# Designing a nanobody against a DUF5615 family PIN-like protein

Target, a DUF5615 family PIN-like protein from Saprospirales: MLRFKLDENFSPSLTLKFKKRGFDAESVLDEKLSGSPDEDIFNICKLENRCLITLDLDFSNIIRFPADQTNGIIVVRPNRPANFEVMQTMTNLLLDQLSKNDPKGCLWILEPHQLRIRKPETE

Starting nanobody, numbered sequentially along the chain: QVQLVESGGGLVQAGGSLRLSCAASGSISSIGLAGWYRQAPGKQREVVATSINPDKSLYADSVKGRFTISRDNDKNTVDLQMNNLKPEDTADYYCRAALVFSDSGSEVYWGQGTQVTVSS

Predicted structure:
């Protein structure tokens, strides 16, 4: 079962969409983690064995946040203001990609028209 | 100046116990999110335990059931009780914590580290 941690930009209703697809999903809001430094969020996800889903592009820095030591990091980039409708669309795109690909050890950058995946180096 | 000071490291036989303590020195209101990290020679620093809030602590799989993180809000300390130590626990141990100040700010600090050596 894929397990996720969603940042505060994902509403409770969007977190529920992950759960209805059979994923074990939690939000940083559920653990009062909003405003925590990025390094703490990264390490909490690592300790919980959860793939991080975030809108914060800082998590794409593989030196600071080596995704290959984790269950994955997914950075969602709507490329426009993230209102409810935009987030619904991006969440549906992400759920569709998760039905096809396992994010473990990978960095994903999801945009409206493309998904870029950085896979772990072999060995 | 405000800083975190670790103590309690040393040499211990396999199967033994140590208690590490991380104390905030200086004027702070409280300790927020806090954790213990370790770095063995030639390896990357790794998170060992995190106290997210008073009700929730997380542990690396390699230490679950053996290590316990705890807080003392009166002393502004965050401790790591390490039981049933193994040679692979040998490392420099570091405290990292958000320190909350009375003017409503908080900042993250690292300690300078304390060495733990577990002999077989």
């Amino acid at each position: 079962m894929l397990r996720f941690k969603l940042d505060e930009n994902f509403s409770p209703s969007l977190t529920l969409k992950f759960k209805k697809r059979g994923f074990d999903a939690e939000s940083v809001l559920d653990e009062k983690l909003s405003g925590s430094p990025d390094e703490d969020i990264f390490n909490i996800c690592k300790l919980e064995n959860r793939c991080l889903i975030t809108l914060d592009l800082d998590f794409s820095n593989i030196i600071r946040f080596p995704a290959d030591q984790t269950n994955g990091i997914i950075v969602v980039r709507p490329n426009r203001p993230a209102n409810f409708e935009v987030m619904q669309t991006m969440t549906n795109l992400l759920l569709d990609q998760l039905s096809k690909n396992d994010p473990k050890g990978c960095l994903w950058i999801l945009e409206p028209h493309q998904l870029r995946i950085r896979k772990p180096e072999t060995e | 100046q405000v800083q975190l000071v670790e103590s309690g490291g040393g040499l211990v036989q396999a199967g033994g116990s140590l208690r590490l303590s991380c104390a905030a020195s200086g004027s702070i209101s409280s300790i927020g999110l806090a954790g213990w990290y370790r770095q063995a020679p030639g390896k990357q620093r790794e998170v060992v335990a995190t106290s997210i809030n008073p009700d929730k602590s997380l542990y690396a799989d390699s230490v679950k059931g053996r290590f316990t993180i705890s807080r003392d809000n009166d002393k502004n300390t965050v401790d790591l009780q390490m039981n049933n130590l193994k040679p692979e626990d040998t490392a420099d141990y570091y405290c990292r914590a958000a320190l909350v100040f009375s003017d409503s700010g908080s900042e993250v600090y690292w300690g300078q580290g304390t060495q733990v050596t577990v002999s077989s």

Every structure and effect on binding described here is a computed prediction, not a measurement.

## Step 1: T50Y

What would you expect if T50Y were applied to the binder's CDR2?

Result: Expect stronger binding, probably. T50 only grazes the target's helical residues I44 and L47. Y50 packs against both, reaches D40 and N43, and hydrogen bonds to D40. The larger side chain likely covers hydrophobic surface that threonine leaves open. This variant becomes the running best.

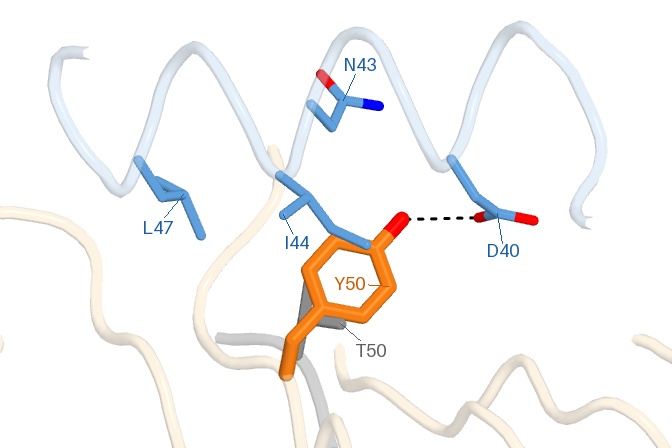
T50Y beside target D40, N43, I44 and L47, with the old side chain gray, the new one orange and target residues blue. Here and below, any dashes link polar atoms that lie close in one sampled model; the discussion ignores those that don't recur across predictions.

## Step 2: L33A

Does the L33A variant, changed in CDR1, hold on to the target more tightly?

Result: Seemingly not; its predicted grip loosens sharply. The binder's L33 rests on target D40 and I44, and with alanine there the complex cannot be modelled reliably. A methyl group is probably too short to support this part of the interface. L33 stays.

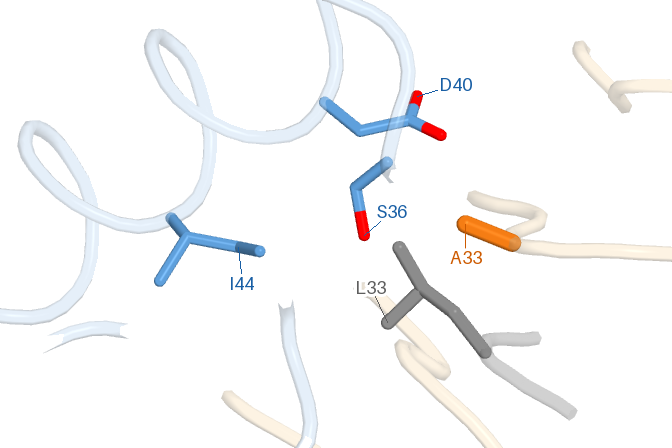
L33A near target S36, D40 and I44.

## Step 3: K56D

Is the K56D variant worth synthesizing if the goal is tighter binding?

Result: No, it is predicted to bind worse. K56, in CDR2, forms salt bridges with target E26, E31 and E48, despite lying near the positive K5. D56 makes no lasting contact. Aspartate is shorter and shares the glutamates' charge, which plausibly explains the loss. K56 stays.

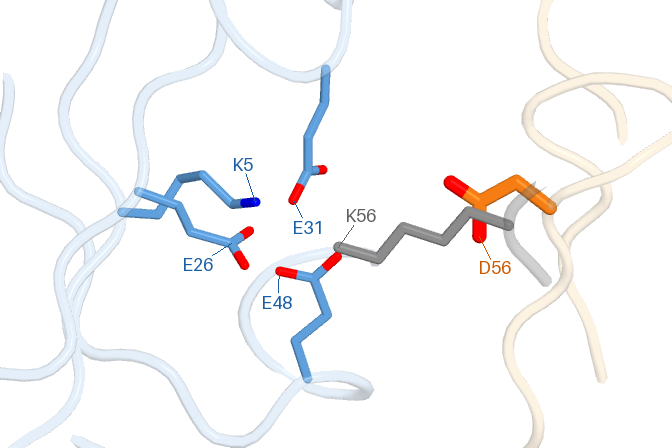
K56D with target K5, E26, E31 and E48.

## Step 4: L33G, Y50T, S57T and A98G

Is the variant with L33G, Y50T, S57T and A98G predicted to be the better binder?

Result: No, predicted far worse, with no dependable binding pose. It gives up the binder's L33 and Y50, which both engage target D40 and I44. S57 in CDR2 and A98 in CDR3 have no stable contacts to lose, so suspicion falls on the first two changes. None is kept.

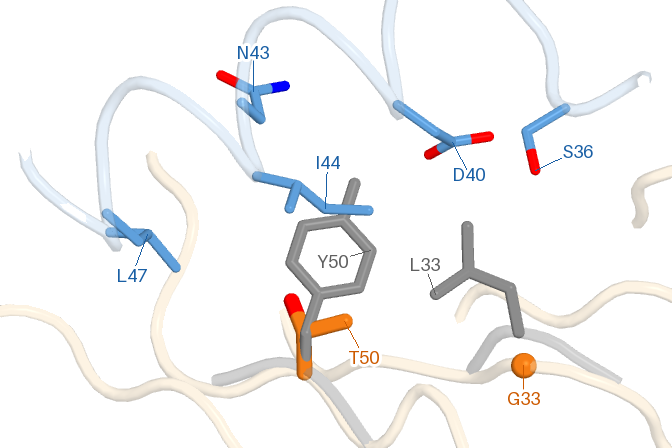
Y50T and L33G laid onto the earlier pose, near target D40, N43, I44 and L47.

## Step 5: L33Y, I52L, K56R and A98S

How would you summarise the binding consequence of L33Y, I52L, K56R and A98S?

Result: Enhanced binding is predicted. Y33 trades contact with target I44 for the loop residues L33 and S36, and adds a hydrogen bond to its packing on D40. In CDR2, L52 keeps target I44 but loses target L33. R56 retains all three salt bridges, though it nears the target's positive R3 and R50 as well as K5. S98 makes no persistent contact.

Elsewhere, framework Y37 takes over packing on target N43 from Y50, and binder L58 leaves target I44. The new hydrogen bond may help, but no change is isolated. All four enter the running best.

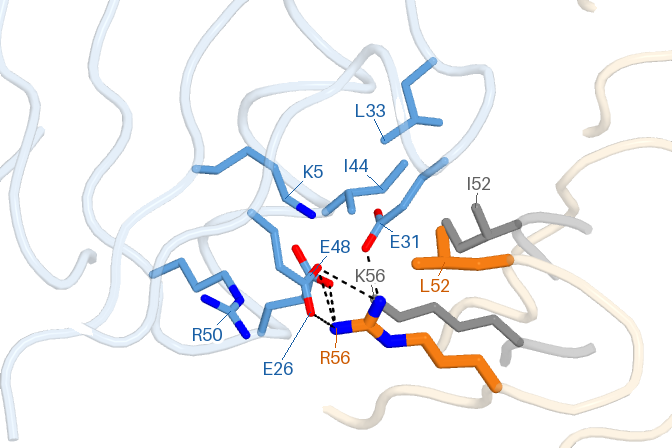
K56R and I52L with target E26, E31, L33, I44, E48 and R50.

## Step 6: Y33T, L52V, L58A and R96Y

What would you expect from applying Y33T, L52V, L58A and R96Y together?

Result: Expect much weaker binding, likely. No convincing pose emerges. Three side chains shrink, including L58 in CDR2, which lies against target L47 and E48. R96, in CDR3, also gives up the charge that pairs with target D40. Any of these losses could matter, and the running best stands.

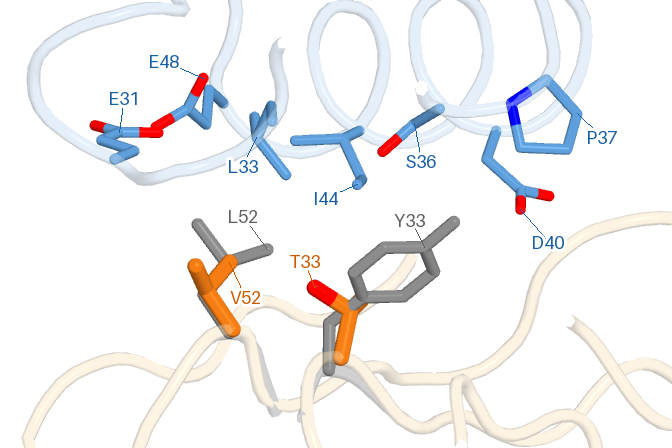
Y33T and L52V laid onto the earlier pose, near target L33, S36, D40 and I44.

## Step 7: Y50I and R56K

Does the variant with Y50I and R56K grip the target more tightly?

Result: Seemingly yes, according to the prediction. I50 cannot make tyrosine's hydrogen bond to target D40, but it packs on N43 as well as I44 and L47. K56 keeps the three salt bridges, with only target K5 close by as a like charge. Binder L52 regains target L33, while Y37 loses its contacts with N43.

A snugger hydrophobic fit, less repulsion or both could explain the gain. Both changes join the running best.

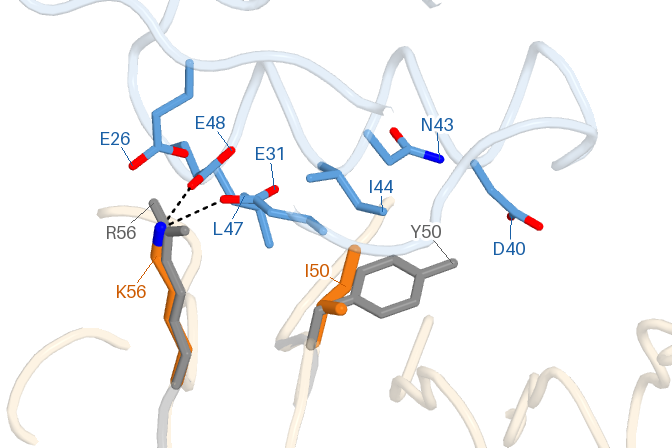
R56K and Y50I with target E26, E31, N43, I44, L47 and E48.

## Step 8: Y33G

Would the Y33G variant be worth making for tighter binding?

Result: No, it is expected to bind far worse. Glycine keeps none of Y33's contacts with target L33, S36 and D40. Binder K56 also loses target E26, and V108 in CDR3 leaves target P37, though framework Q44 gains a hydrogen bond to target Q69. These wider effects suggest that Y33 helps seat the whole nanobody. It stays.

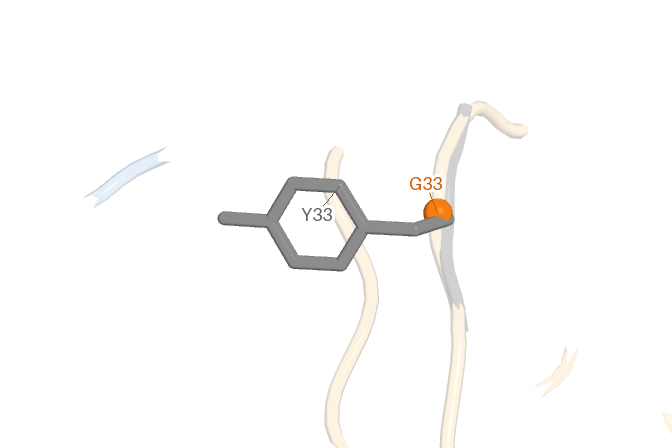
Y33G with the old binder laid onto the new pose, where no target residue is close enough to draw.

## Step 9: Y33F, I50K, L58F and R96K

Is the variant with Y33F, I50K, L58F and R96K predicted to bind better?

Result: No, predicted much worse, and its placement on the target is uncertain. F33 lacks the hydroxyl for bonding to target D40, and K50 would bring a charge against hydrophobic I44 and L47. F58 adds bulk, while K96 shortens the other partner of D40. The blame cannot be divided, and all four are dropped.

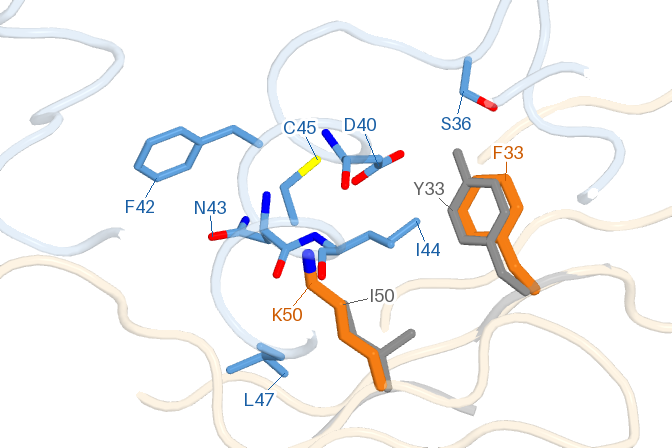
Y33F and I50K laid onto the earlier pose, near target S36, D40, N43, I44 and L47.

## Step 10: K56T, L58D, Y59D and R96K

What do K56T, L58D, Y59D and R96K mean for binding, in brief?

Result: Greatly reduced binding is predicted, without a credible pose. T56 cannot form salt bridges. D58 replaces a leucine touching target I44, L47 and E48, and D59 replaces a CDR2 tyrosine that only brushes L47. Making CDR2 more negative probably suits this acidic surface poorly, though K96 may also contribute. Nothing is carried forward.

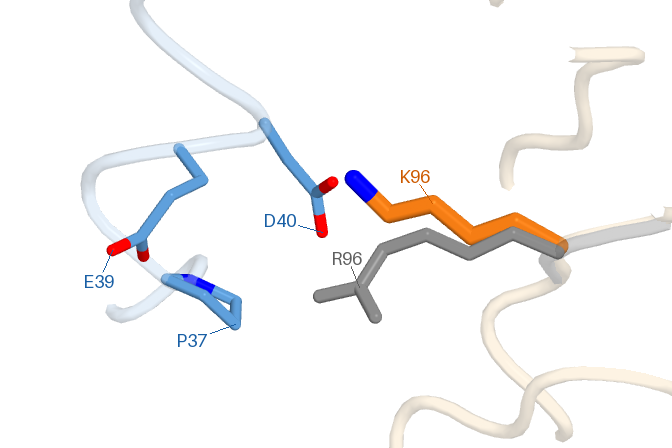
R96K laid onto the earlier pose, near target P37, E39 and D40.

## Step 11: Y59L and R96K

What would you expect if the binder carried Y59L and R96K?

Result: Expect far weaker binding, likely. The pose shifts, and K96 pairs with target E48 where R96 paired with D40. L59 loses tyrosine's faint contact with target L47. Arginine's reach and broad charged tip may be needed at D40, although an indirect effect of Y59L remains possible. Both changes are discarded.

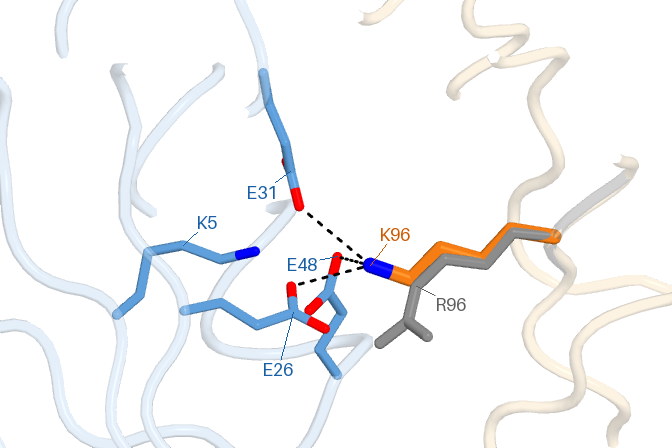
R96K with the old binder laid onto the new pose, near target K5, E26, E31 and E48.

## Step 12: Y33W and Y59Q

Does the variant with Y33W and Y59Q hold the target more firmly?

Result: Seemingly not; its modelled grip loosens. W33 still packs on target D40, but hydrogen bonds to S36 instead and loses target L33. Q59, like Y59, just skims target L47. Binder I50 and L52 lose target N43 and L33 respectively, while Y37 gains a hydrogen bond to N43. The larger ring may fit less well. The running best is unchanged.

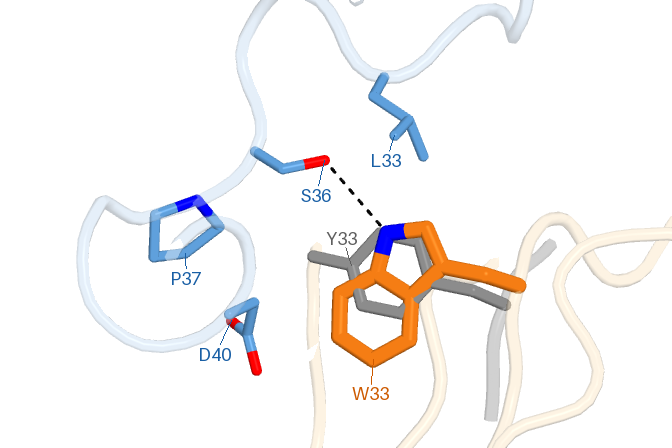
Y33W with target L33, S36, P37 and D40.

## Step 13: I50T and R96S

Is the variant with I50T and R96S worth synthesizing for tighter binding?

Result: No, it is predicted to bind far worse, and no reliable complex is found. Threonine offers less hydrophobic surface to target I44 and L47, and serine cannot replace the salt bridge to D40. Either loss could be responsible. I50 and R96 stay.

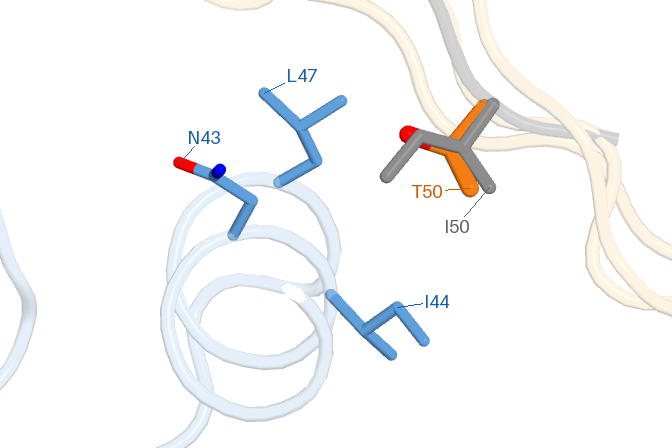
I50T laid onto the earlier pose, near target N43, I44 and L47.

## Step 14: S29F, Y33G, I50T and G105Y

Do S29F, Y33G, I50T and G105Y give the better predicted binder?

Result: No, predicted far worse, with no trustworthy pose. S29 in CDR1 and G105 in CDR3 make no regular contact with the target. Placing aromatic rings there does not offset the changes at 33 and 50, and Y33G is already very costly alone. The running best stands.

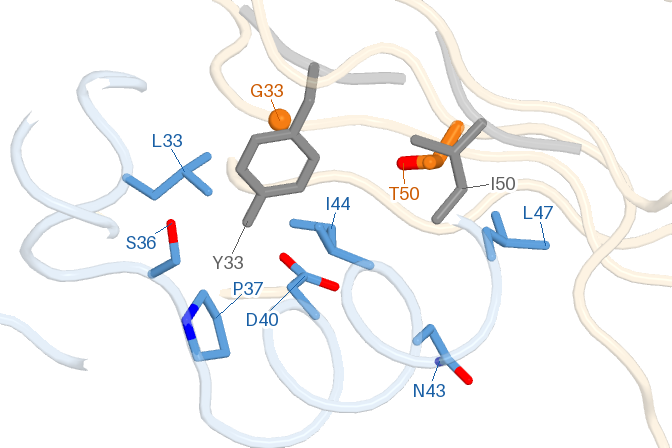
Y33G and I50T with target L33, S36, D40, N43, I44 and L47.

## Step 15: Y33L and I50T

How would you sum up the effect of Y33L and I50T on binding?

Result: Sharply reduced binding is predicted. With these starting residues restored, binder L33 packs only on target D40, and T50 scarcely reaches target L47. Binder L52 loses target L33, and K56 loses E26. New hydrogen bonds from framework Y37 and Q44 to target N43 and Q69 do not compensate. Positions 33 and 50 together appear to account for much of the progress, so neither change is kept.

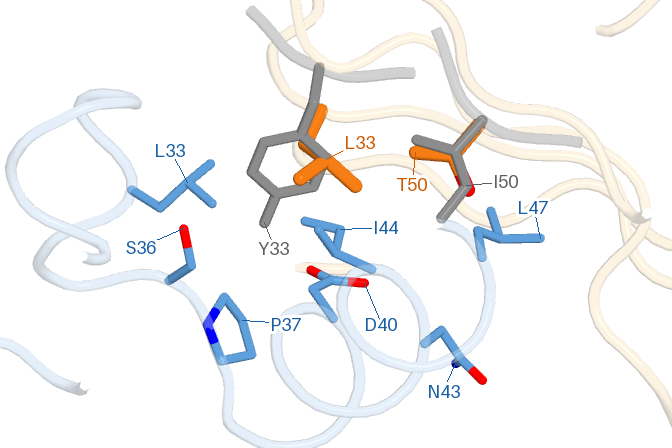
Y33L and I50T with target L33, S36, D40, N43, I44 and L47.

## Step 16: Y33F, I50L, K56R and V108A

What would you expect of Y33F, I50L, K56R and V108A in combination?

Result: Expect weaker binding, likely. F33 keeps only its packing on target D40. L50 holds target I44 and L47 but cedes N43 to binder Y37, and L52 loses target L33. R56 keeps the salt bridges but again approaches target R3 and R50, while A108 still touches P37. Several small losses may add up. None of the changes is adopted.

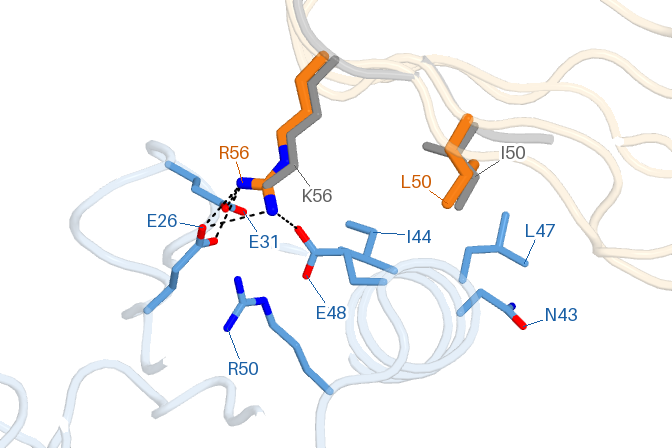
K56R and I50L with target E26, E31, I44, L47, E48 and R50.

## Step 17: Y33N, I50V, L52I and L58I

Does the variant with Y33N, I50V, L52I and L58I hold on more tightly?

Result: Seemingly not; its predicted grip is far looser, and no clear pose remains. N33 lacks tyrosine's ring and reach toward target D40. The other three changes stay hydrophobic but alter the size or branching of the side chains around target I44. Their separate effects are unknown, and the running best stands.

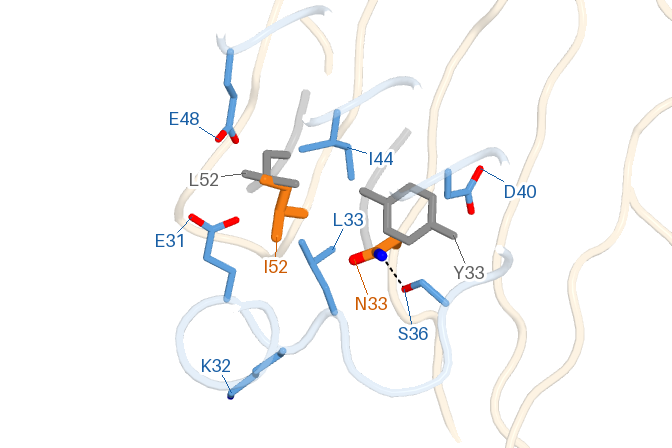
Y33N and L52I laid onto the earlier pose, near target L33, S36, D40 and I44.

## The overall best design

The best design comes from step 7 and carries L33Y, T50I, I52L and A98S. It is predicted to bind far better than the starting nanobody, with a confidently modelled interface.

Its sequence: QVQLVESGGGLVQAGGSLRLSCAASGSISSIGYAGWYRQAPGKQREVVAISLNPDKSLYADSVKGRFTISRDNDKNTVDLQMNNLKPEDTADYYCRASLVFSDSGSEVYWGQGTQVTVSS

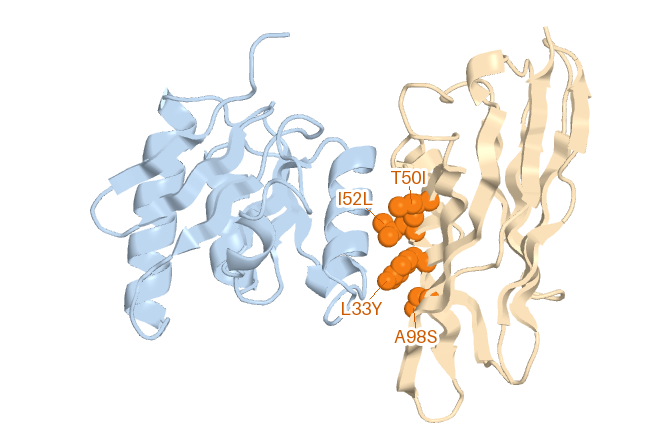
The final complex, with the target pale blue, the binder pale orange and side chains that differ from the start as orange spheres.

## What this target wants from a binder

The predictions favor hydrophobic cover for the target's helical I44 and L47, supplied by binder I50, L52 and L58 and supported by framework V47. Position 50 does better with tyrosine than threonine, and isoleucine serves in the best design. V108 adds a contact with target P37.

At target D40, they favor two partners: Y33, which packs and hydrogen bonds, and R96, which forms a salt bridge. Every variant replacing R96, even with lysine, is predicted far worse, though each also carries other changes.

At binder position 56, they favor a long, positive side chain for target E26, E31 and E48. Arginine also forms these salt bridges, but lysine approaches fewer like charges.

The predictions argue against small residues at 33, threonine at 50, acidic residues on the contacting face of CDR2 and giving up R96.